The target was an NHL repeat family protein from Mycobacterium.

Target sequence: MDRGQTSVTAVGVDGNAEQALRAGLGATTVTADPVGRVLVADTRGGQLLVFGVDPLILRQAYPVRQAPYGLAGSRQLAWVSQTATNMVIGYDLSTGIPVERVRYPTVRQPNSLTFDDASGTLYVVSGSGDGVQVIEHAAGGR

Starting minibinder: GFRYVKYRYKNLNGKYRYVEIPIDESVTIVKSYYKLIRLKGENYVVVYMFDEYGEPFTFVFLVDDD

A model of the two together, with the target as the first chain:
Amino acid sequence: MDRGQTSVTAVGVDGNAEQALRAGLGATTVTADPVGRVLVADTRGGQLLVFGVDPLILRQAYPVRQAPYGLAGSRQLAWVSQTATNMVIGYDLSTGIPVERVRYPTVRQPNSLTFDDASGTLYVVSGSGDGVQVIEHAAGGR
Amino acid sequence: GFRYVKYRYKNLNGKYRYVEIPIDESVTIVKSYYKLIRLKGENYVVVYMFDEYGEPFTFVFLVDDD
Repeated sequence: MDRGQTSVTAVGVDGNAEQALRAGLGATTVTADPVGRVLVADTRGGQLLVFGVDPLILRQAYPVRQAPYGLAGSRQLAWVSQTATNMVIGYDLSTGIPVERVRYPTVRQPNSLTFDDASGTLYVVSGSGDGVQVIEHAAGGR
Repeated sequence: GFRYVKYRYKNLNGKYRYVEIPIDESVTIVKSYYKLIRLKGENYVVVYMFDEYGEPFTFVFLVDDD
């Protein structure tokens, strides 16, 4: 529960991101995906928030435990890291309720994620010196 | 901004519980229902809401209803 939540009206081009970050109990990270959604990791609240854009409206909330933080959007999956357990999960958002499709153990403090749709490769960057994990064909099919 | 809606549901033990749902201030919810799901030993409440234009919203909560 977001104690002390304030309605913050941000101005300028970055206002949507700041408003999205304030939607949860402890939202930490935000990214967009290629299909036109904004994804937010609410680390303290243990949830993934999914916004529609134009206008920015919260459409879905789904529990993701274990300190969700790293985010990457992709054409098929929304990628979320669980920093308390060093896992990364790919969620299929196409059905209206997120469906976990894959999960992988990953580096310590998997704070930064990038997904390359062309190659299907997920990159996970450690915040604690474990380097970069490369997961080829991460969305599955092998 | 958001307003937080206290959404009441009846859990599997017949007790009333609440989840708090953040609803954008620009959205008018006209219909809702919920489902209880037990999966792999975890309890979930799935709340489906619809605005005045029929647009769907889905909020899933992991709850401790045991």

All structures and outcomes here were computed, so experiments might show something different.

The first design made two swaps in the binder, D24P and Y44L. Asp24 had grazed the target's Gln19, Leu56 and Ile57, while Tyr44 had rested against its Pro63. The predicted interface was far worse than that of the parent sequence, meaning the best design so far. No reliable binding arrangement emerged. Proline may have distorted the second strand, or leucine may have covered Pro63 poorly.

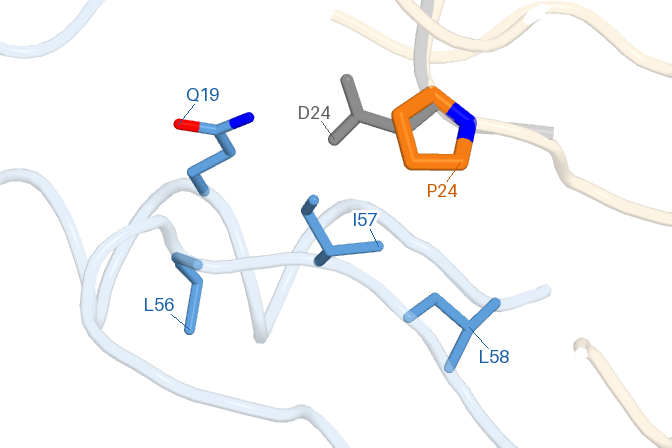
D24P, overlaid on the parent pose, with the old side chain gray, the new one orange, and target Gln19, Leu56, Ile57 and Leu58 blue. Only one of the repeated predictions is pictured each time, with dashes for its possible hydrogen bonds; only those that persist from model to model count as bonds in the text.

V27F and L62W enlarged a loop valine that met target Ile57 and a fifth-strand leucine that met target Pro63 and Arg65. Together, they appeared to disfavor predicted binding strongly. The binder could not be placed with confidence, perhaps because one or both rings were too bulky.

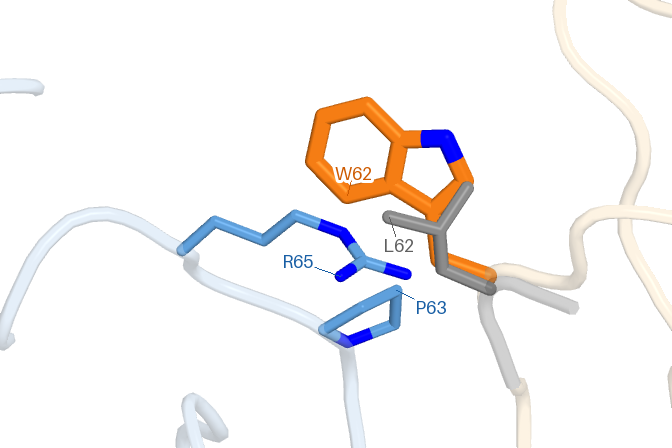
L62W beside target Pro63 and Arg65.

Next came P22A, D24E and P56A. Pro22 had leaned on target Leu58, Asp24 made only light contacts, and Pro56 brushed target Arg59. The trio likely disfavored complex formation. Without a dependable structure the cause stayed uncertain, though losing two rigid prolines may have loosened the binder.

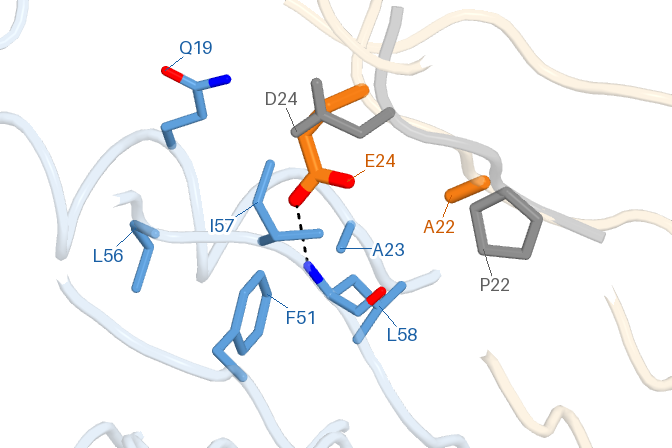
D24E and P22A near target Gln19, Ala23, Ile57 and Leu58.

F57W enlarged a fifth-strand ring that lay against the target's Ile57, Leu58 and Arg59. With this swap, the binder was expected to bind far less tightly. It found no convincing pose, suggesting that a site suited to phenylalanine could not accommodate the larger indole.

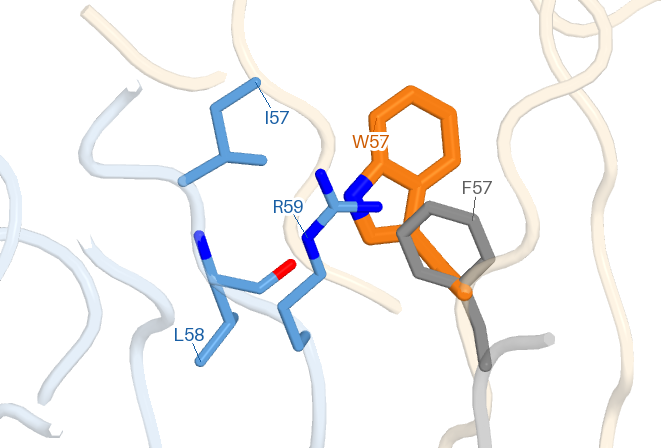
F57W with target Ile57, Leu58 and Arg59.

L39E put a charge on the third strand, where leucine had made no lasting target contact. The predicted interface was better than that of the parent sequence, and the swap was carried forward. Glu39 made no lasting contact either, so the contacts did not explain the gain.

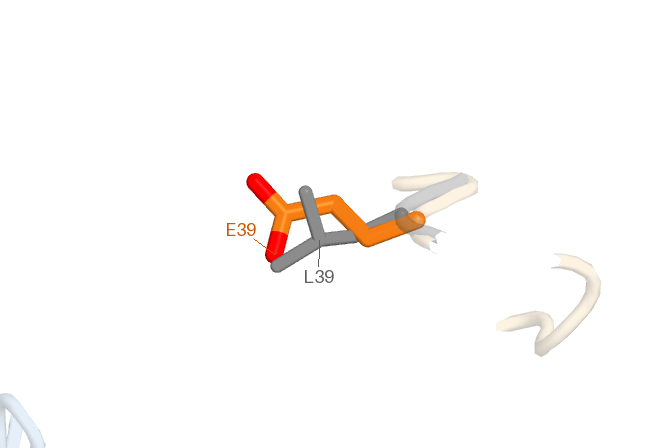
L39E, with no target residue near enough to draw.

F57E and V60E introduced two acids into the fifth strand. Phe57 had covered target residues Ile57 to Arg59, while Val60 had paired its backbone with target Ala61 and touched the neighboring Tyr62 and Pro63. Jointly, the swaps appeared to disfavor modelled binding severely. No trustworthy complex resulted, plausibly because burying carboxylates on largely nonpolar surfaces is costly.

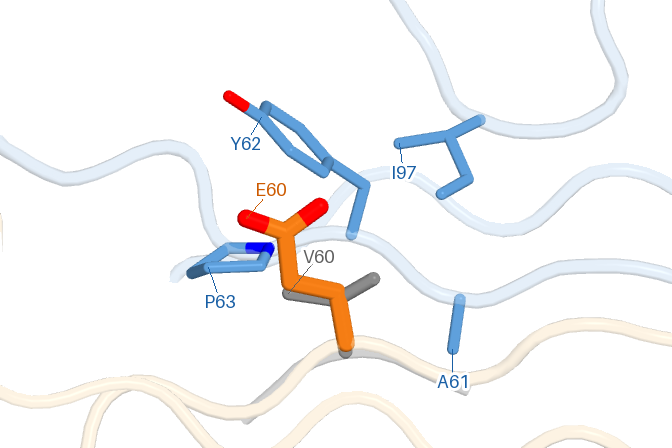
V60E, overlaid on the parent pose, near target Ala61, Tyr62 and Pro63.

V46F and F59L changed a fourth-strand valine that skimmed target Ile97 and a fifth-strand phenylalanine seated on target Leu58. The pair likely disfavored complex formation. Phe46 now pressed on Ile97, Leu59 met target Leu58, Gln60 and Ala61, and binder Tyr4 hydrogen-bonded to the backbone of target Arg22. Binder Phe2, however, lost Leu58. The added contacts may have fitted less well than those they replaced.

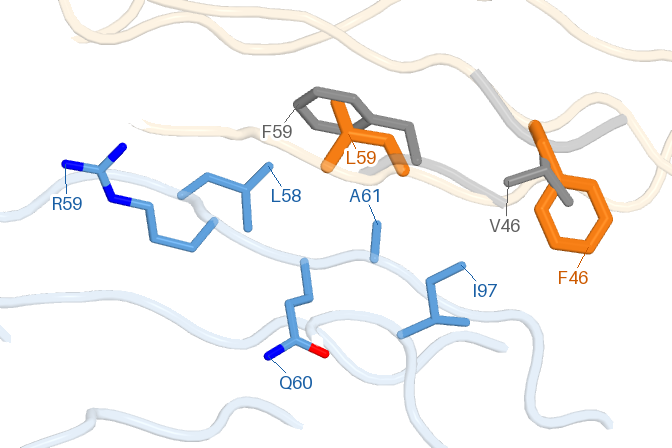
F59L and V46F among target Leu58, Gln60, Ala61 and Ile97.

E55Q neutralized a fifth-strand glutamate at the fringe of target Arg59. The binder was expected to bind about as tightly as before, and the swap was not kept. The pose shifted, but Gln55 still only brushed the arginine, suggesting that the charge had contributed little.

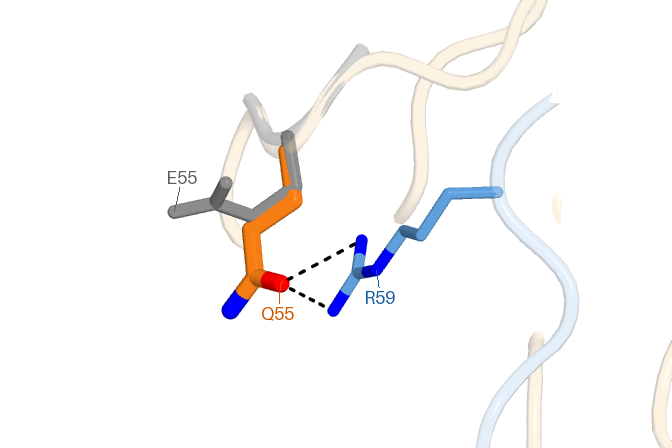
E55Q beside target Arg59.

D24S and K35E replaced an aspartate in glancing contact with target Leu56 and Ile57 and a third-strand lysine with no consistent target partner. The predicted interface was about equal to that of the parent sequence, which stayed in place. Ser24 hydrogen-bonded to the backbone of target Leu58, while Glu35 remained unengaged. The new bond may merely have replaced one to water.

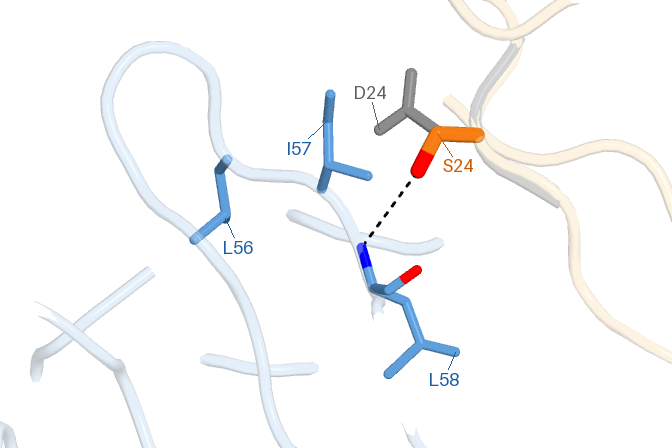
D24S near target Leu56, Ile57 and Leu58, with the parent overlaid on the new pose.

F2Y added a hydroxyl to the first-strand ring lying against target Ala23 and Leu58. Taken on its own, it appeared binding-neutral in the prediction and was not adopted. Tyr2 kept only Ala23, which suggested that this position could spare its Leu58 contact.

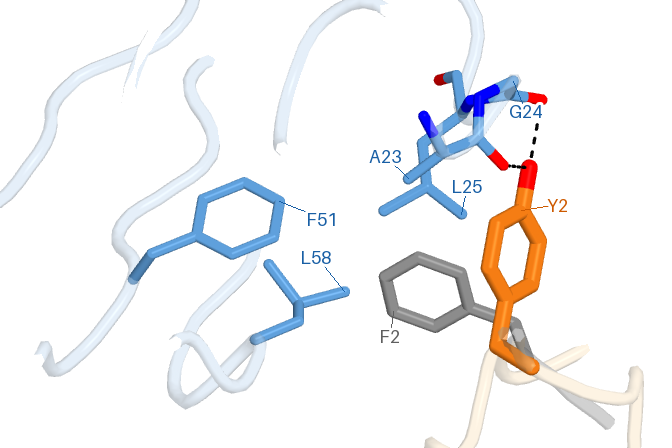
F2Y near target Ala23, Phe51 and Leu58.

D24M and V27Y put larger side chains around target Ile57, which Asp24 had grazed and Val27 had touched more fully. The combination likely disfavored complex formation. Met24 settled against target Leu56 and Ile57, Tyr27 retained Ile57, and binder Glu55 gained a salt bridge to target Arg59. These contacts did not account for the decline.

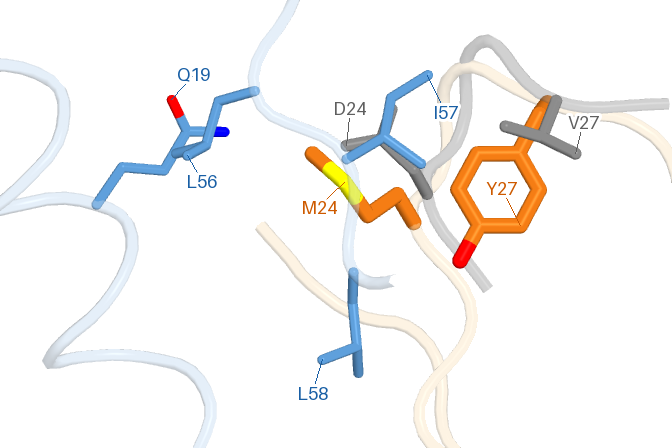
D24M and V27Y around target Leu56, Ile57 and Leu58.

S26Y, E42D and E55D enlarged a loop residue and shortened two acids. Ser26 and Glu55 had lightly touched target Ile57 and Arg59, respectively, and Glu42 on the fourth strand had formed a salt bridge with target Arg65. The binder was expected to bind much less tightly. Its placement became uncertain, possibly through crowding by the tyrosine, although that swap was never isolated.

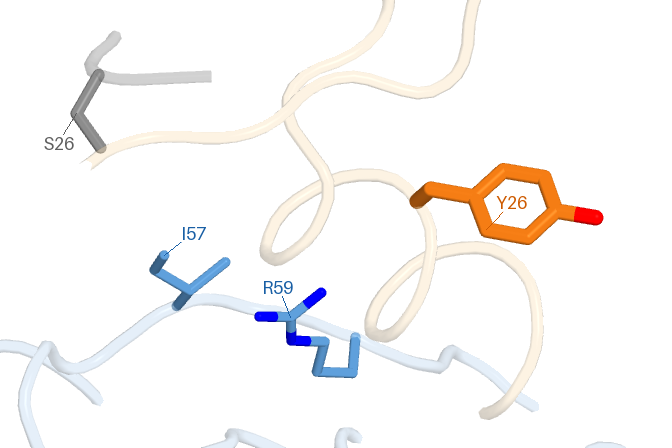
S26Y, overlaid on the parent pose, near target Ile57 and Arg59.

E55D alone shortened the acid that skirted target Arg59. The predicted interface roughly matched that of the parent sequence, which was retained. The pose moved and Asp55 stayed in marginal contact, so this swap by itself seemed insufficient to explain the preceding loss.

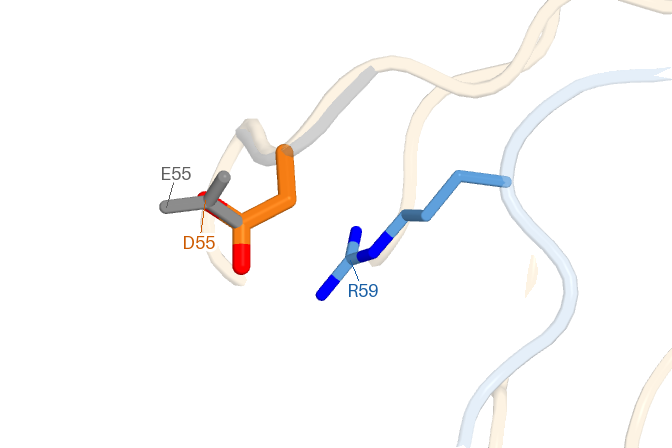
E55D beside target Arg59, with the parent overlaid on the new pose.

V27L lengthened the loop side chain resting on target Ile57. By itself, it appeared neutral for computed binding and was not kept. Leu27 held that contact in a shifted pose, and binder Glu55 formed a salt bridge with target Arg59. The loop apparently had room for a slightly larger aliphatic group.

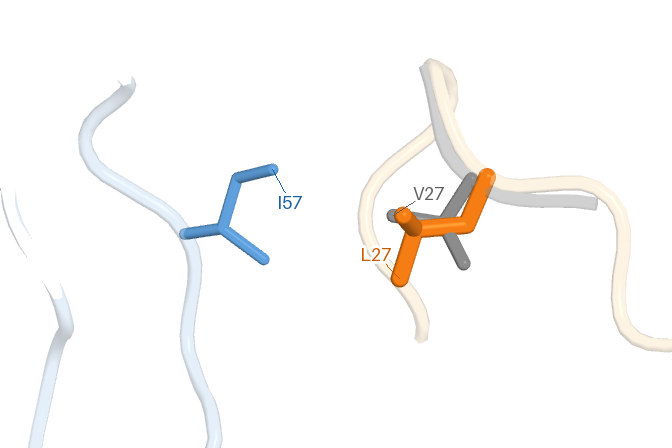
V27L beside target Ile57, with the parent overlaid on the new pose.

F2V, E42D and V60F altered the ring on target Ala23 and Leu58, the acid paired with target Arg65, and the valine against target Ala61, Tyr62 and Pro63. The set likely disfavored complex formation. Asp42 and Phe60 preserved their predecessors' contacts, but Val2 disengaged, the pose shifted, and binder Leu62 lost Pro63 and Arg65. Val2 was probably too short, and Phe60 may have displaced its strand neighbor.

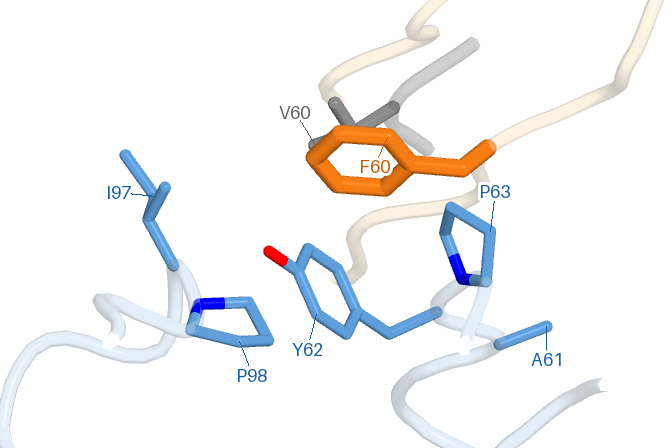
V60F among target Ala61, Tyr62, Pro63 and Ile97.

F2Y, I21F and E55D were then combined. Phe2 had lain on target Ala23 and Leu58, Ile21 on the second strand had no persistent target contact, and Glu55 had grazed target Arg59. This design was expected to bind more tightly and became the parent sequence. Tyr2 nestled against target Gln19, Arg22 and Ala23 and hydrogen-bonded to the Gln19 backbone, Asp55 formed a salt bridge with Arg59, and Phe21 remained unengaged. Since F2Y and E55D had each been neutral alone, the gain may have come from I21F acting indirectly or from the combination.

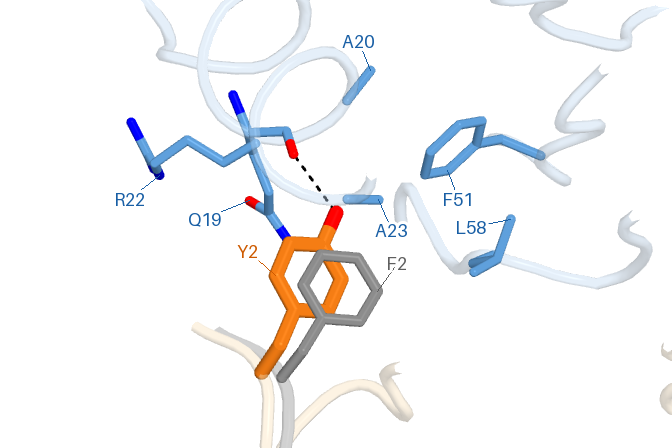
F2Y near target Gln19, Arg22 and Ala23.

Y2F and E42D removed the hydroxyl bonded to target Gln19 and shortened the acid paired with target Arg65. The predicted interface was better than that of the parent sequence, and both swaps were kept. Phe2 still covered target Gln19, Arg22 and Ala23, and Asp42 maintained the salt bridge. Binder Asp24 gained a hydrogen bond to the backbone of target Leu58, and binder Phe59 reached target Ala61. The ring at position 2 thus seemed more important than the hydroxyl, though neither swap could be credited separately.

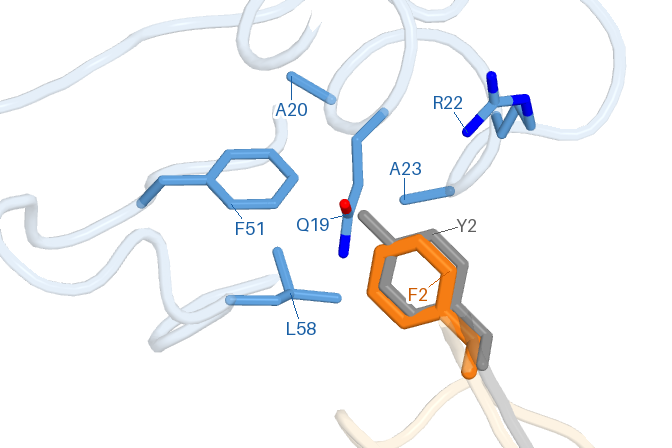
Y2F near target Gln19, Arg22 and Ala23.

This last design was the best overall and was predicted to be far better than the start, from which it differed by I21F, L39E, E42D and E55D.

Final sequence: GFRYVKYRYKNLNGKYRYVEFPIDESVTIVKSYYKLIREKGDNYVVVYMFDEYGDPFTFVFLVDDD

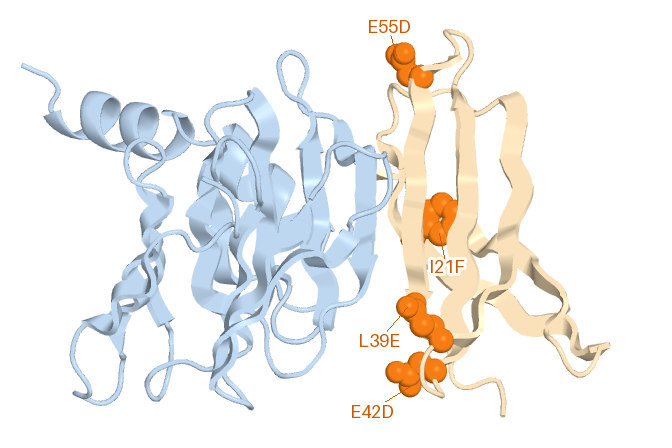
The final complex, with the target pale blue, the binder pale orange, and side chains that differ from the start as orange spheres.

Against this target, the predictions favored a binder whose fifth strand paired with a target strand, through backbone hydrogen bonds from Thr58 and Val60 to the target's Arg59 and Ala61. Nonpolar side chains surrounded that pairing: Phe57 and Phe59 around target Leu58, Val60, Leu62 and Tyr44 around target Pro63, and Tyr48 on target Ile97. Farther out, they favored an aromatic ring at binder position 2 against target Ala23, a modest aliphatic residue at 27 against target Ile57, and an acid at 42 facing target Arg65. Glu39 helped without steady contact, whereas Phe21 and Asp55 were favored only as part of a combination.

The clearest thing to avoid was tryptophan at binder position 57. Evidence from combined swaps also argued, less directly, against acids at 57 and 60, aromatic bulk at 26, 27, 60 or 62, proline at 24, and loss of the rings at 2, 44 or 59.